The target was SH3 domain-binding glutamic acid-rich-like protein 3, from Clupeocephala.

Target sequence: MGIKLYYTTVTASRTVKSQQAEVMRILDSKSIKYELIDISVGGELRDEMRSKAGDPTAVPPQLFNEDQYCGNYEMFSEAVEADEVEQFLKLA

Starting binder sequence: GYSEEEGVNAAIDYAIEILRRKGVSEEKLERVRNSEEARKFMEKEYRFPRELAENPEEQEEEFARDAAKLYAIKYFREEGMSPEEIIEYLNQ

Predicted starting complex, target first:
């Protein structure tokens, strides 16, 4: 199991809710298996997400393959439009 | 709309309500209410989503409630509850 999706179950941000739901929908539609990491569980997980992404202001959703940073929603969305999701996730 | 101080106070009040509903004793609730660490936690978790929102004044209560939920998660984790149990409780 290599793909990790950092997300949050506690958020009032409509943008974050929509974006993480869209990521899940697309990964599911492509039958790509992934692990969910809920940063609302603790601030250490949020710090981990940001440290690994190299962005101290990063917000969910954030995608990783193992410990390799794949990108945020904007980058994921661009990969979807280019039909390059598997390459974006470093699966091909 | 809330001043930042009013939002933090509301977050503390909401957290107290969450903890009380779960059965936390009034003695422990008073310790939380007087806790400098709880207040600093709320200051951080209330302020962060406001800084990222396009129209923060439209969601001040929601930001306060989110901060309260995050605090409750931290509190219950320290009491030994699993993250899954806590999230399920908060989403009721």
């Amino acid at each position: 199991m290599g793909i990790k999706l950092y997300y949050t179950t506690v958020t009032a941000s409509r943008t974050v809710k929509s974006q993480q739901a869209e990521v899940m929908r697309i990964l599911d539609s492509k039958s790509i298996k992934y692990e969910l990491i809920d940063i609302s569980v603790g601030g250490e997980l949020r710090d981990e997400m940001r440290s690994k992404a190299g962005d101290p202001t990063a917000v969910p959703p954030q995608l990783f393959n193992e410990d390799q940073y794949c990108g945020n929603y904007e980058m994921f969305s661009e990969a979807v439009e280019a039909d390059e999701v598997e390459q974006f996730l470093k699966l091909a | 709309g809330y001043s930042e101080e009013e939002g933090v106070n509301a977050a503390i009040d909401y957290a107290i309500e969450i903890l009380r509903r779960k059965g936390v004793s009034e003695e422990k609730l008073e310790r939380v209410r007087n806790s400098e660490e709880a207040r600093k936690f709320m200051e951080k978790e209330y302020r962060f989503p406001r800084e990222l929102a396009e129209n923060p004044e439209e969601q001040e209560e929601e930001f306060a409630r989110d901060a309260a939920k995050l605090y409750a998660i931290k509190y219950f984790r320290e009491e030994g509850m699993s993250p899954e149990e806590i999230i399920e409780y908060l989403n009721q």

All structures and outcomes described here were predicted by computer, and none was measured in an experiment.

## Variant 1: positions 52 and 83

The binder with L52->V and P83->L was predicted to fall far short of the starting design, which served as the first reference. L52, in binder helix 3, had only grazed target V59, while P83, in helix 5, had rested against target V41. The variant could not be placed reliably on the target, so there were no new contacts to show which replacement did the harm.

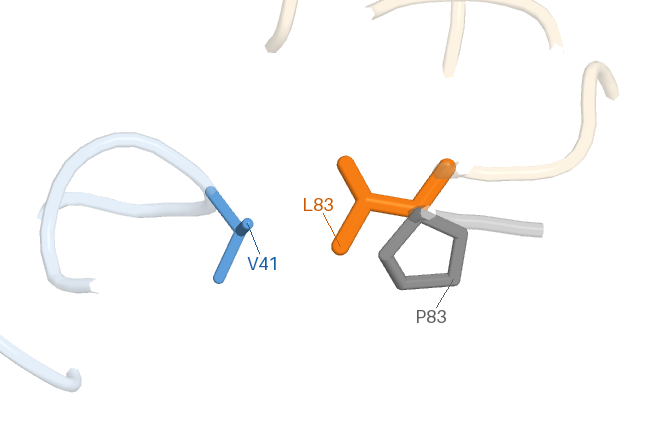
P83->L is shown beside target V41, with the old side chain in gray, the new one in orange and the target in blue. Each close-up shows one of several predicted models, with close polar atoms joined by dashes; the text follows the consensus of the predictions, so the two can differ.

## Variant 2: positions 66 and 77

Predicted binding after D66->L and R77->L, both in helix 4, was worse than that of the reference. Binder D66 had lain against target V10, T11 and A12 and hydrogen-bonded to the A12 backbone. Binder R77 had bonded to the backbone of target V41 and formed a salt bridge with target E44. Leucine side chains can make none of these polar interactions, a plausible cause of the loss, although no dependable complex emerged.

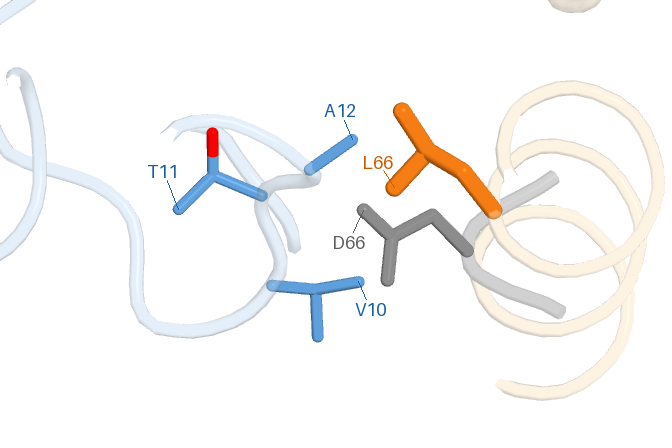
D66->L is shown with target V10, T11 and A12.

## Variant 3: positions 63, 66 and 77

The binder was altered by F63->N, D66->L and R77->Y. Its modelled grip on the target loosened greatly. The same two charged side chains were removed again, along with binder F63, which had touched target A12. With the variant's placement uncertain, the larger drop could not be assigned to either the asparagine or the tyrosine.

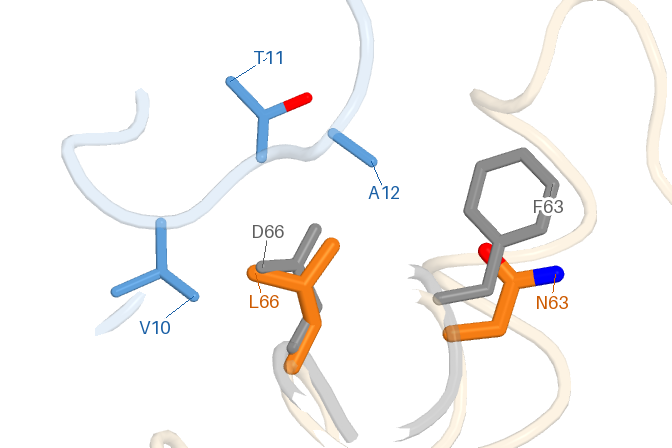
D66->L and F63->N appear with target V10, T11 and A12.

## Variant 4: positions 49, 54 and 87

The binder with P49->Q, E54->D and I87->L was predicted to outbind the reference by a wide margin, and it became the new reference. In a binder loop, E54 had made no lasting contact, whereas the shorter D54 hydrogen-bonded to target S13 and T15 and to the backbone of R14 and T15. Binder Q49 brushed target V10, T11 and A12, and binder L87 settled against target T9.

Elsewhere, binder F48 gained contact with target I39 and R46, and binder E51 formed a salt bridge with target R50. Hydroxyls and backbone amides are good partners for a carboxylate, making D54 a likely contributor, but no replacement was tested alone.

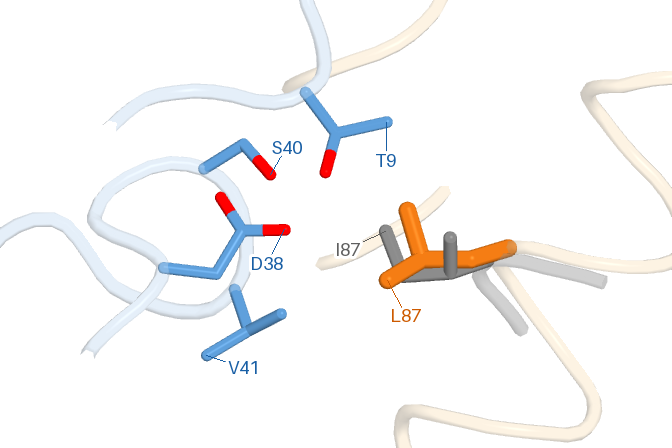
I87->L is shown with target T9, D38, S40 and V41.

## Variant 5: positions 44 and 45

Computed binding after K44->A and E45->L in helix 3 was far worse than that of the reference. Binder K44 had held a positive charge close to target R46, while binder E45 had formed a salt bridge with that arginine. Neither new residue kept a steady contact, and binder Q59 lost its hydrogen bond to the target A12 backbone. Losing the bridge probably outweighed any relief from charge repulsion.

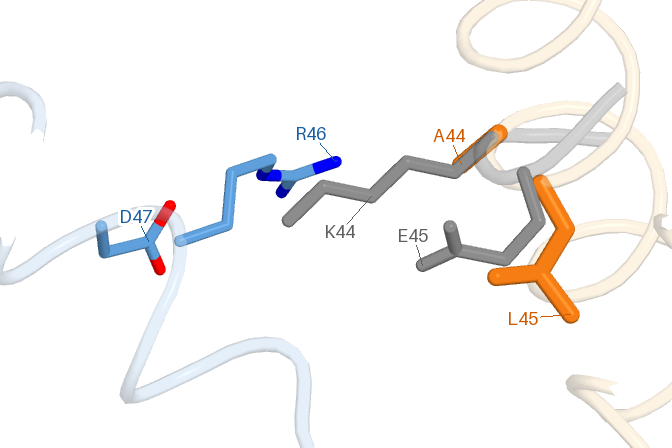
K44->A and E45->L appear with target R46 and D47.

## Variant 6: positions 48, 49 and 66

The binder received F48->I, Q49->Y and D66->E. Its predicted hold weakened sharply, and it shifted on the target. Binder F48 had lain against target I39, R46 and R50, but I48 met target T57 instead, while the bulky Y49 reached target S13, V16 and V59. Binder E66 kept the bond to the target A12 backbone and added one to T11. Binder E45 switched from target R46 to R50, and binder E51 lost its bridge. The new contacts apparently did not repay this disruption along helix 3.

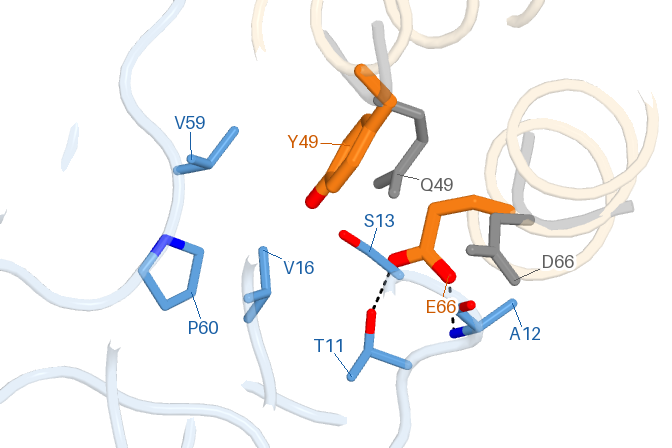
D66->E and Q49->Y are shown near target T11, A12, S13, V16 and V59, with the old binder laid onto the new pose.

## Variant 7: positions 44, 52 and 59

The binder with K44->E, L52->E and Q59->D was predicted to underperform the reference. Reversing the charge at binder position 44 produced only a glancing contact with target R46. Binder E52 kept leucine's contacts but set a charge against nonpolar target V59, a likely cost, and binder D59 lost glutamine's bond to the target A12 backbone. Binder F48, E51 and D54 also parted from target I39, R50 and S13, respectively.

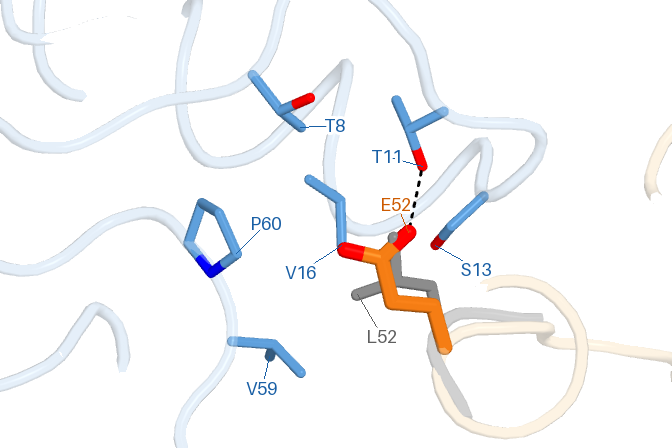
L52->E is shown among target residues including S13, V16 and V59.

## Variant 8: positions 48, 52 and 73

Modelled binding after F48->D, L52->V and I73->L was worse than that of the reference. Binder D48 formed a salt bridge with target R46, but the ring's packing disappeared, as did the bridges from binder E45 and E51. Binder V52 touched target S13 and no longer reached V59. Binder L73 only skimmed target S40, where isoleucine had covered S40 and V41. The new charge pair seemed a poor exchange for these contacts.

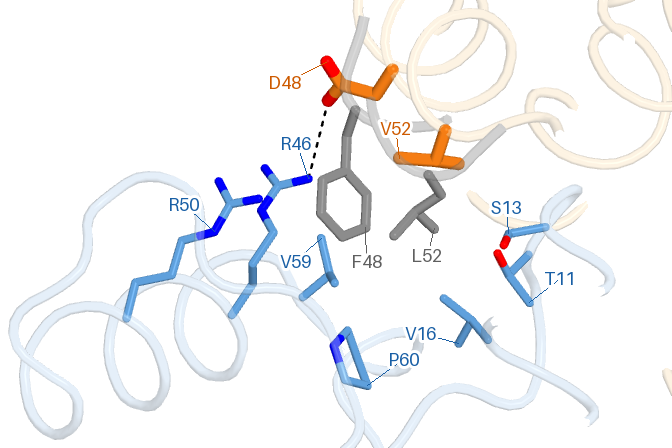
L52->V and F48->D appear with target residues including S13, R46, R50 and V59.

## Variant 9: positions 41, 54 and 70

The binder was altered by F41->Y, D54->E and L70->Q. Its computed grip loosened. Binder position 41 made no stable contact in either form. The longer E54 still bonded to target T15 but lost the bonds to target S13 and the nearby backbone, suggesting that aspartate's length suited this site. Binder Q70 kept leucine's contacts with target V10 and S40 and added a bond to the S40 backbone, though burying its polar amide may have carried a cost.

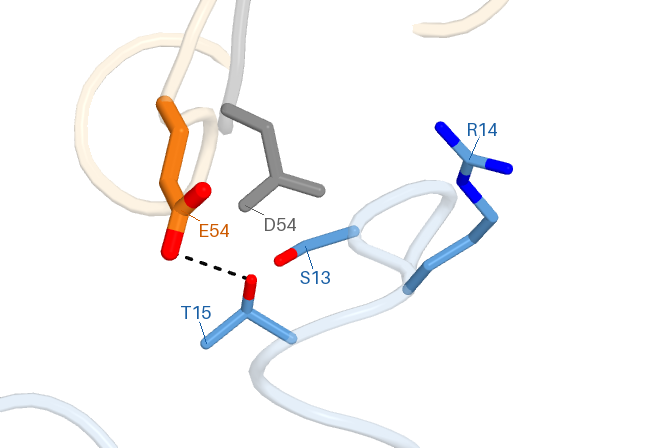
D54->E is shown with target S13, R14 and T15.

## Variant 10: positions 66 and 70

The binder with D66->F and L70->V was predicted to trail the reference. Binder F66 covered target V10, T11 and A12 but could not reproduce aspartate's hydrogen bond to the A12 backbone. The smaller V70 kept contact with target V10 and lost S40. Either loss could have explained the result.

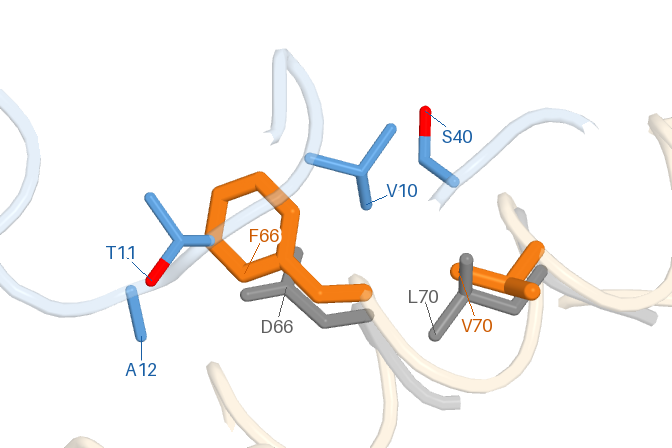
D66->F and L70->V appear with target V10, T11, A12 and S40.

## Variant 11: positions 45 and 70

Predicted binding after E45->L and L70->Q was much worse than that of the reference. The salt bridge to target R46 vanished, and binder Q70 touched only target V10. Binder Q59 and E62 also lost contact with target A12. Both variants containing E45->L had fallen steeply, which pointed to the bridge without isolating it.

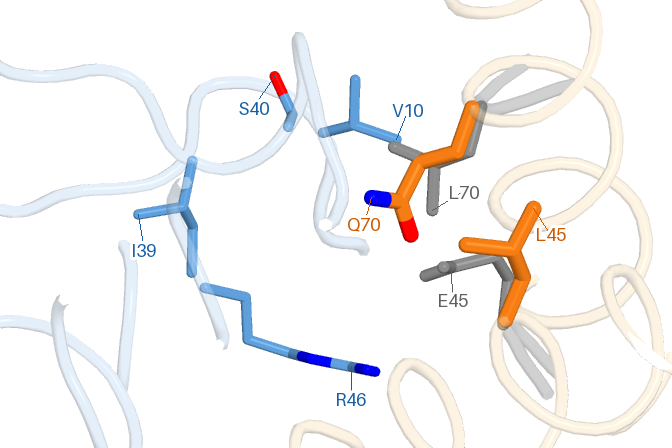
L70->Q and E45->L are shown with target V10, I39, S40 and R46.

## Variant 12: positions 49, 51 and 70

The binder received Q49->M, E51->I and L70->T. Its modelled hold weakened. Binder M49 stayed marginal, just reaching target V10. Binder I51 traded the salt bridge with target R50 for a faint contact with target V59, and binder T70 no longer reached target S40. The added hydrophobic side chains appeared to find too little surface to offset these losses.

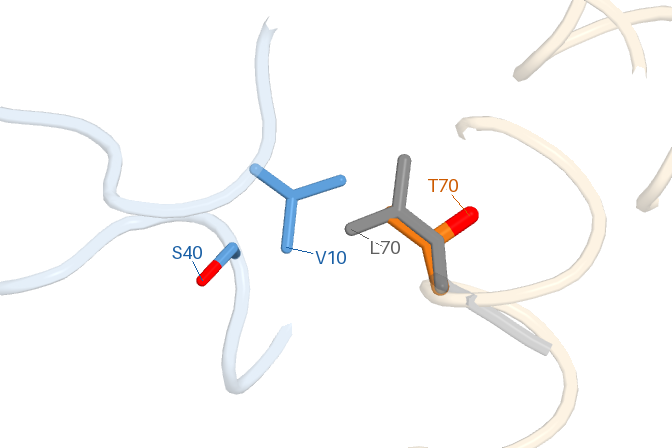
L70->T is shown beside target V10 and S40.

## Variant 13: positions 49, 52 and 70

The binder with Q49->M, L52->A and L70->R was predicted to underperform the reference badly. Binder R70 kept leucine's packing and added hydrogen bonds to target T8 and the backbone of V10 and I39, but it brought a positive charge close to target R46. Binder A52 kept its contacts with a much smaller side chain, and M49 again only grazed target V10. Repulsion and reduced nonpolar bulk may have outweighed the extra bonds.

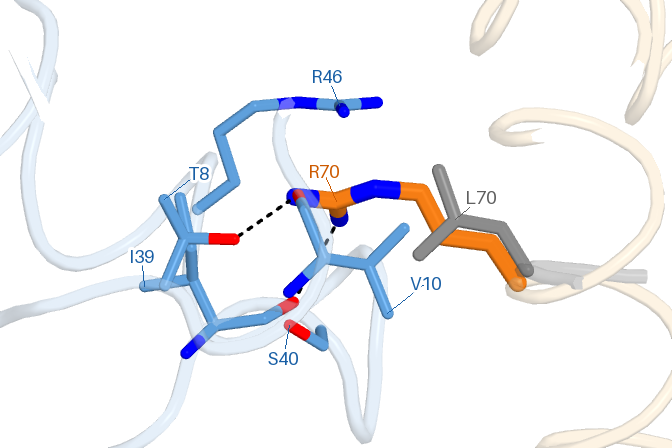
L70->R appears with target T8, V10, I39, S40 and R46.

## Variant 14: positions 51 and 85

Computed binding after E51->Q and E85->K was better than that of the reference, and both replacements were carried forward. In place of the salt bridge, binder Q51 hydrogen-bonded to target R50 and the backbone of target T57 while resting on target V59. An amide can both donate and accept hydrogen bonds, which probably suited this site. Binder L87 also gained contact with target V41. Binder position 85 had no steady contact before or after, though a contribution from its charge reversal could not be excluded.

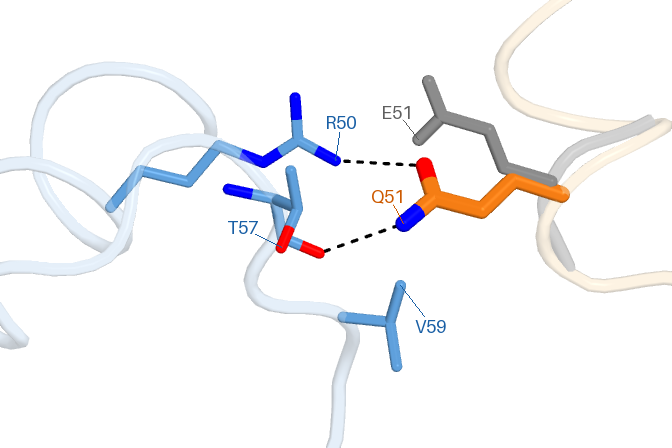
E51->Q is shown with target R50, T57 and V59.

## Variant 15: positions 52 and 77

The binder was altered by L52->I and R77->A. Its predicted grip was looser than that of the new reference. Binder I52 retained the backbone hydrogen bond to target S13 and the contact with target V59, but lost target V16. Binder A77 gave up both the bond to the target V41 backbone and the bridge to target E44, plausibly the greater cost.

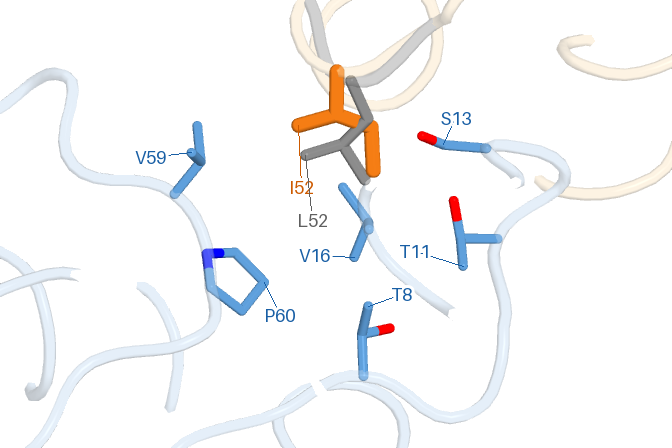
L52->I appears among target residues including S13, V16 and V59.

## Variant 16: positions 48 and 77

The binder with F48->D and R77->H was predicted to fall far below the reference, and no trustworthy bound arrangement was found. The replacements removed the ring that had met target I39, R46 and R50, and the arginine that had paired with target E44. Histidine, shorter and mostly neutral, was unlikely to preserve that pairing.

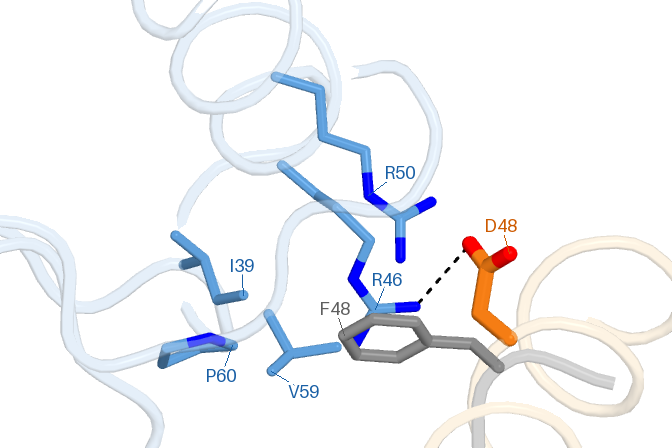
F48->D is shown with target I39, R46, R50, V59 and P60.

## Variant 17: positions 12, 43 and 63

Modelled binding after I12->V, E43->L and F63->V was better than that of the reference, and all three replacements were kept. These binder positions, in helices 1, 3 and 4, had no persistent contact with the target in either the reference or the variant, so the contacts did not explain the gain.

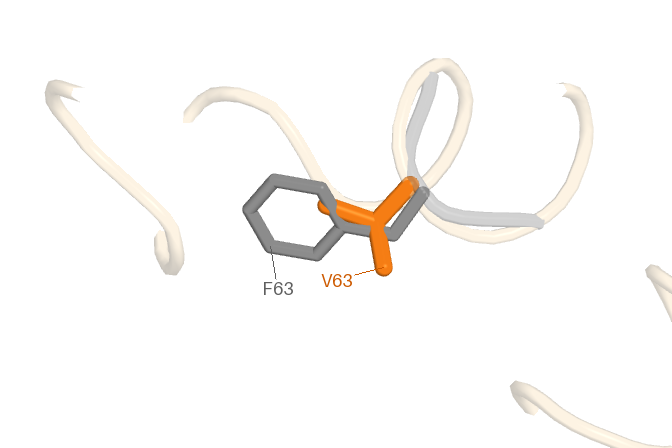
F63->V is shown with no target residue close enough to be drawn.

## The final design and what the predictions favored

Variant 17 was the best design overall, with far better predicted binding than the start. It carried I12->V, E43->L, P49->Q, E51->Q, E54->D, F63->V, E85->K and I87->L.

Final binder sequence: GYSEEEGVNAAVDYAIEILRRKGVSEEKLERVRNSEEARKFMLKEYRFQRQLADNPEEQEEEVARDAAKLYAIKYFREEGMSPEKILEYLNQ

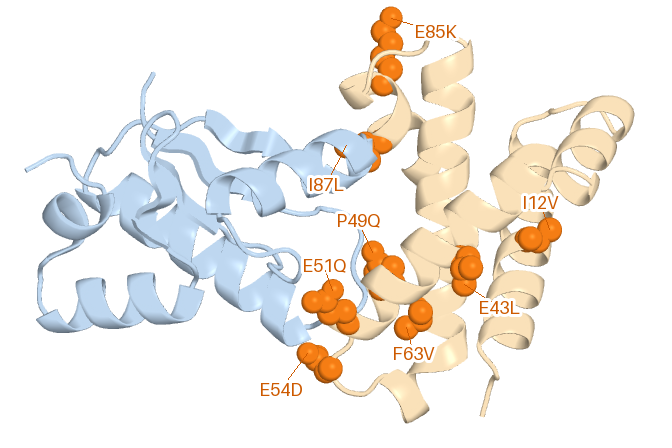
The whole final complex is shown with the target in pale blue, the binder in pale orange and the side chains that differ from the start as orange spheres.

Because replacements always came in groups, the preferences at each position were inferred. Along binder helix 3 and the following loop, the predictions favored glutamate at 45 facing target R46, and phenylalanine at 48 against target I39, R46 and R50. They also favored glutamine at 51 between target R50 and T57, leucine at 52 on target V59, and the short carboxylate of aspartate at 54 beside target S13, R14 and T15.

Along binder helix 4, they favored aspartate at 66 for the target A12 backbone, leucine at 70 and isoleucine at 73 over target V10, S40 and V41, and arginine at 77 for target E44 and the V41 backbone. Binder P83 and L87 added nonpolar contact with target V41.

The predictions went against designs that put hydrophobic residues in place of binder E45, D66 or R77, used smaller or polar residues at binder positions 48, 52 or 70, or added positive charge near target R46. New hydrogen bonds and salt bridges did not rescue variants that gave up established packing or brought like charges together.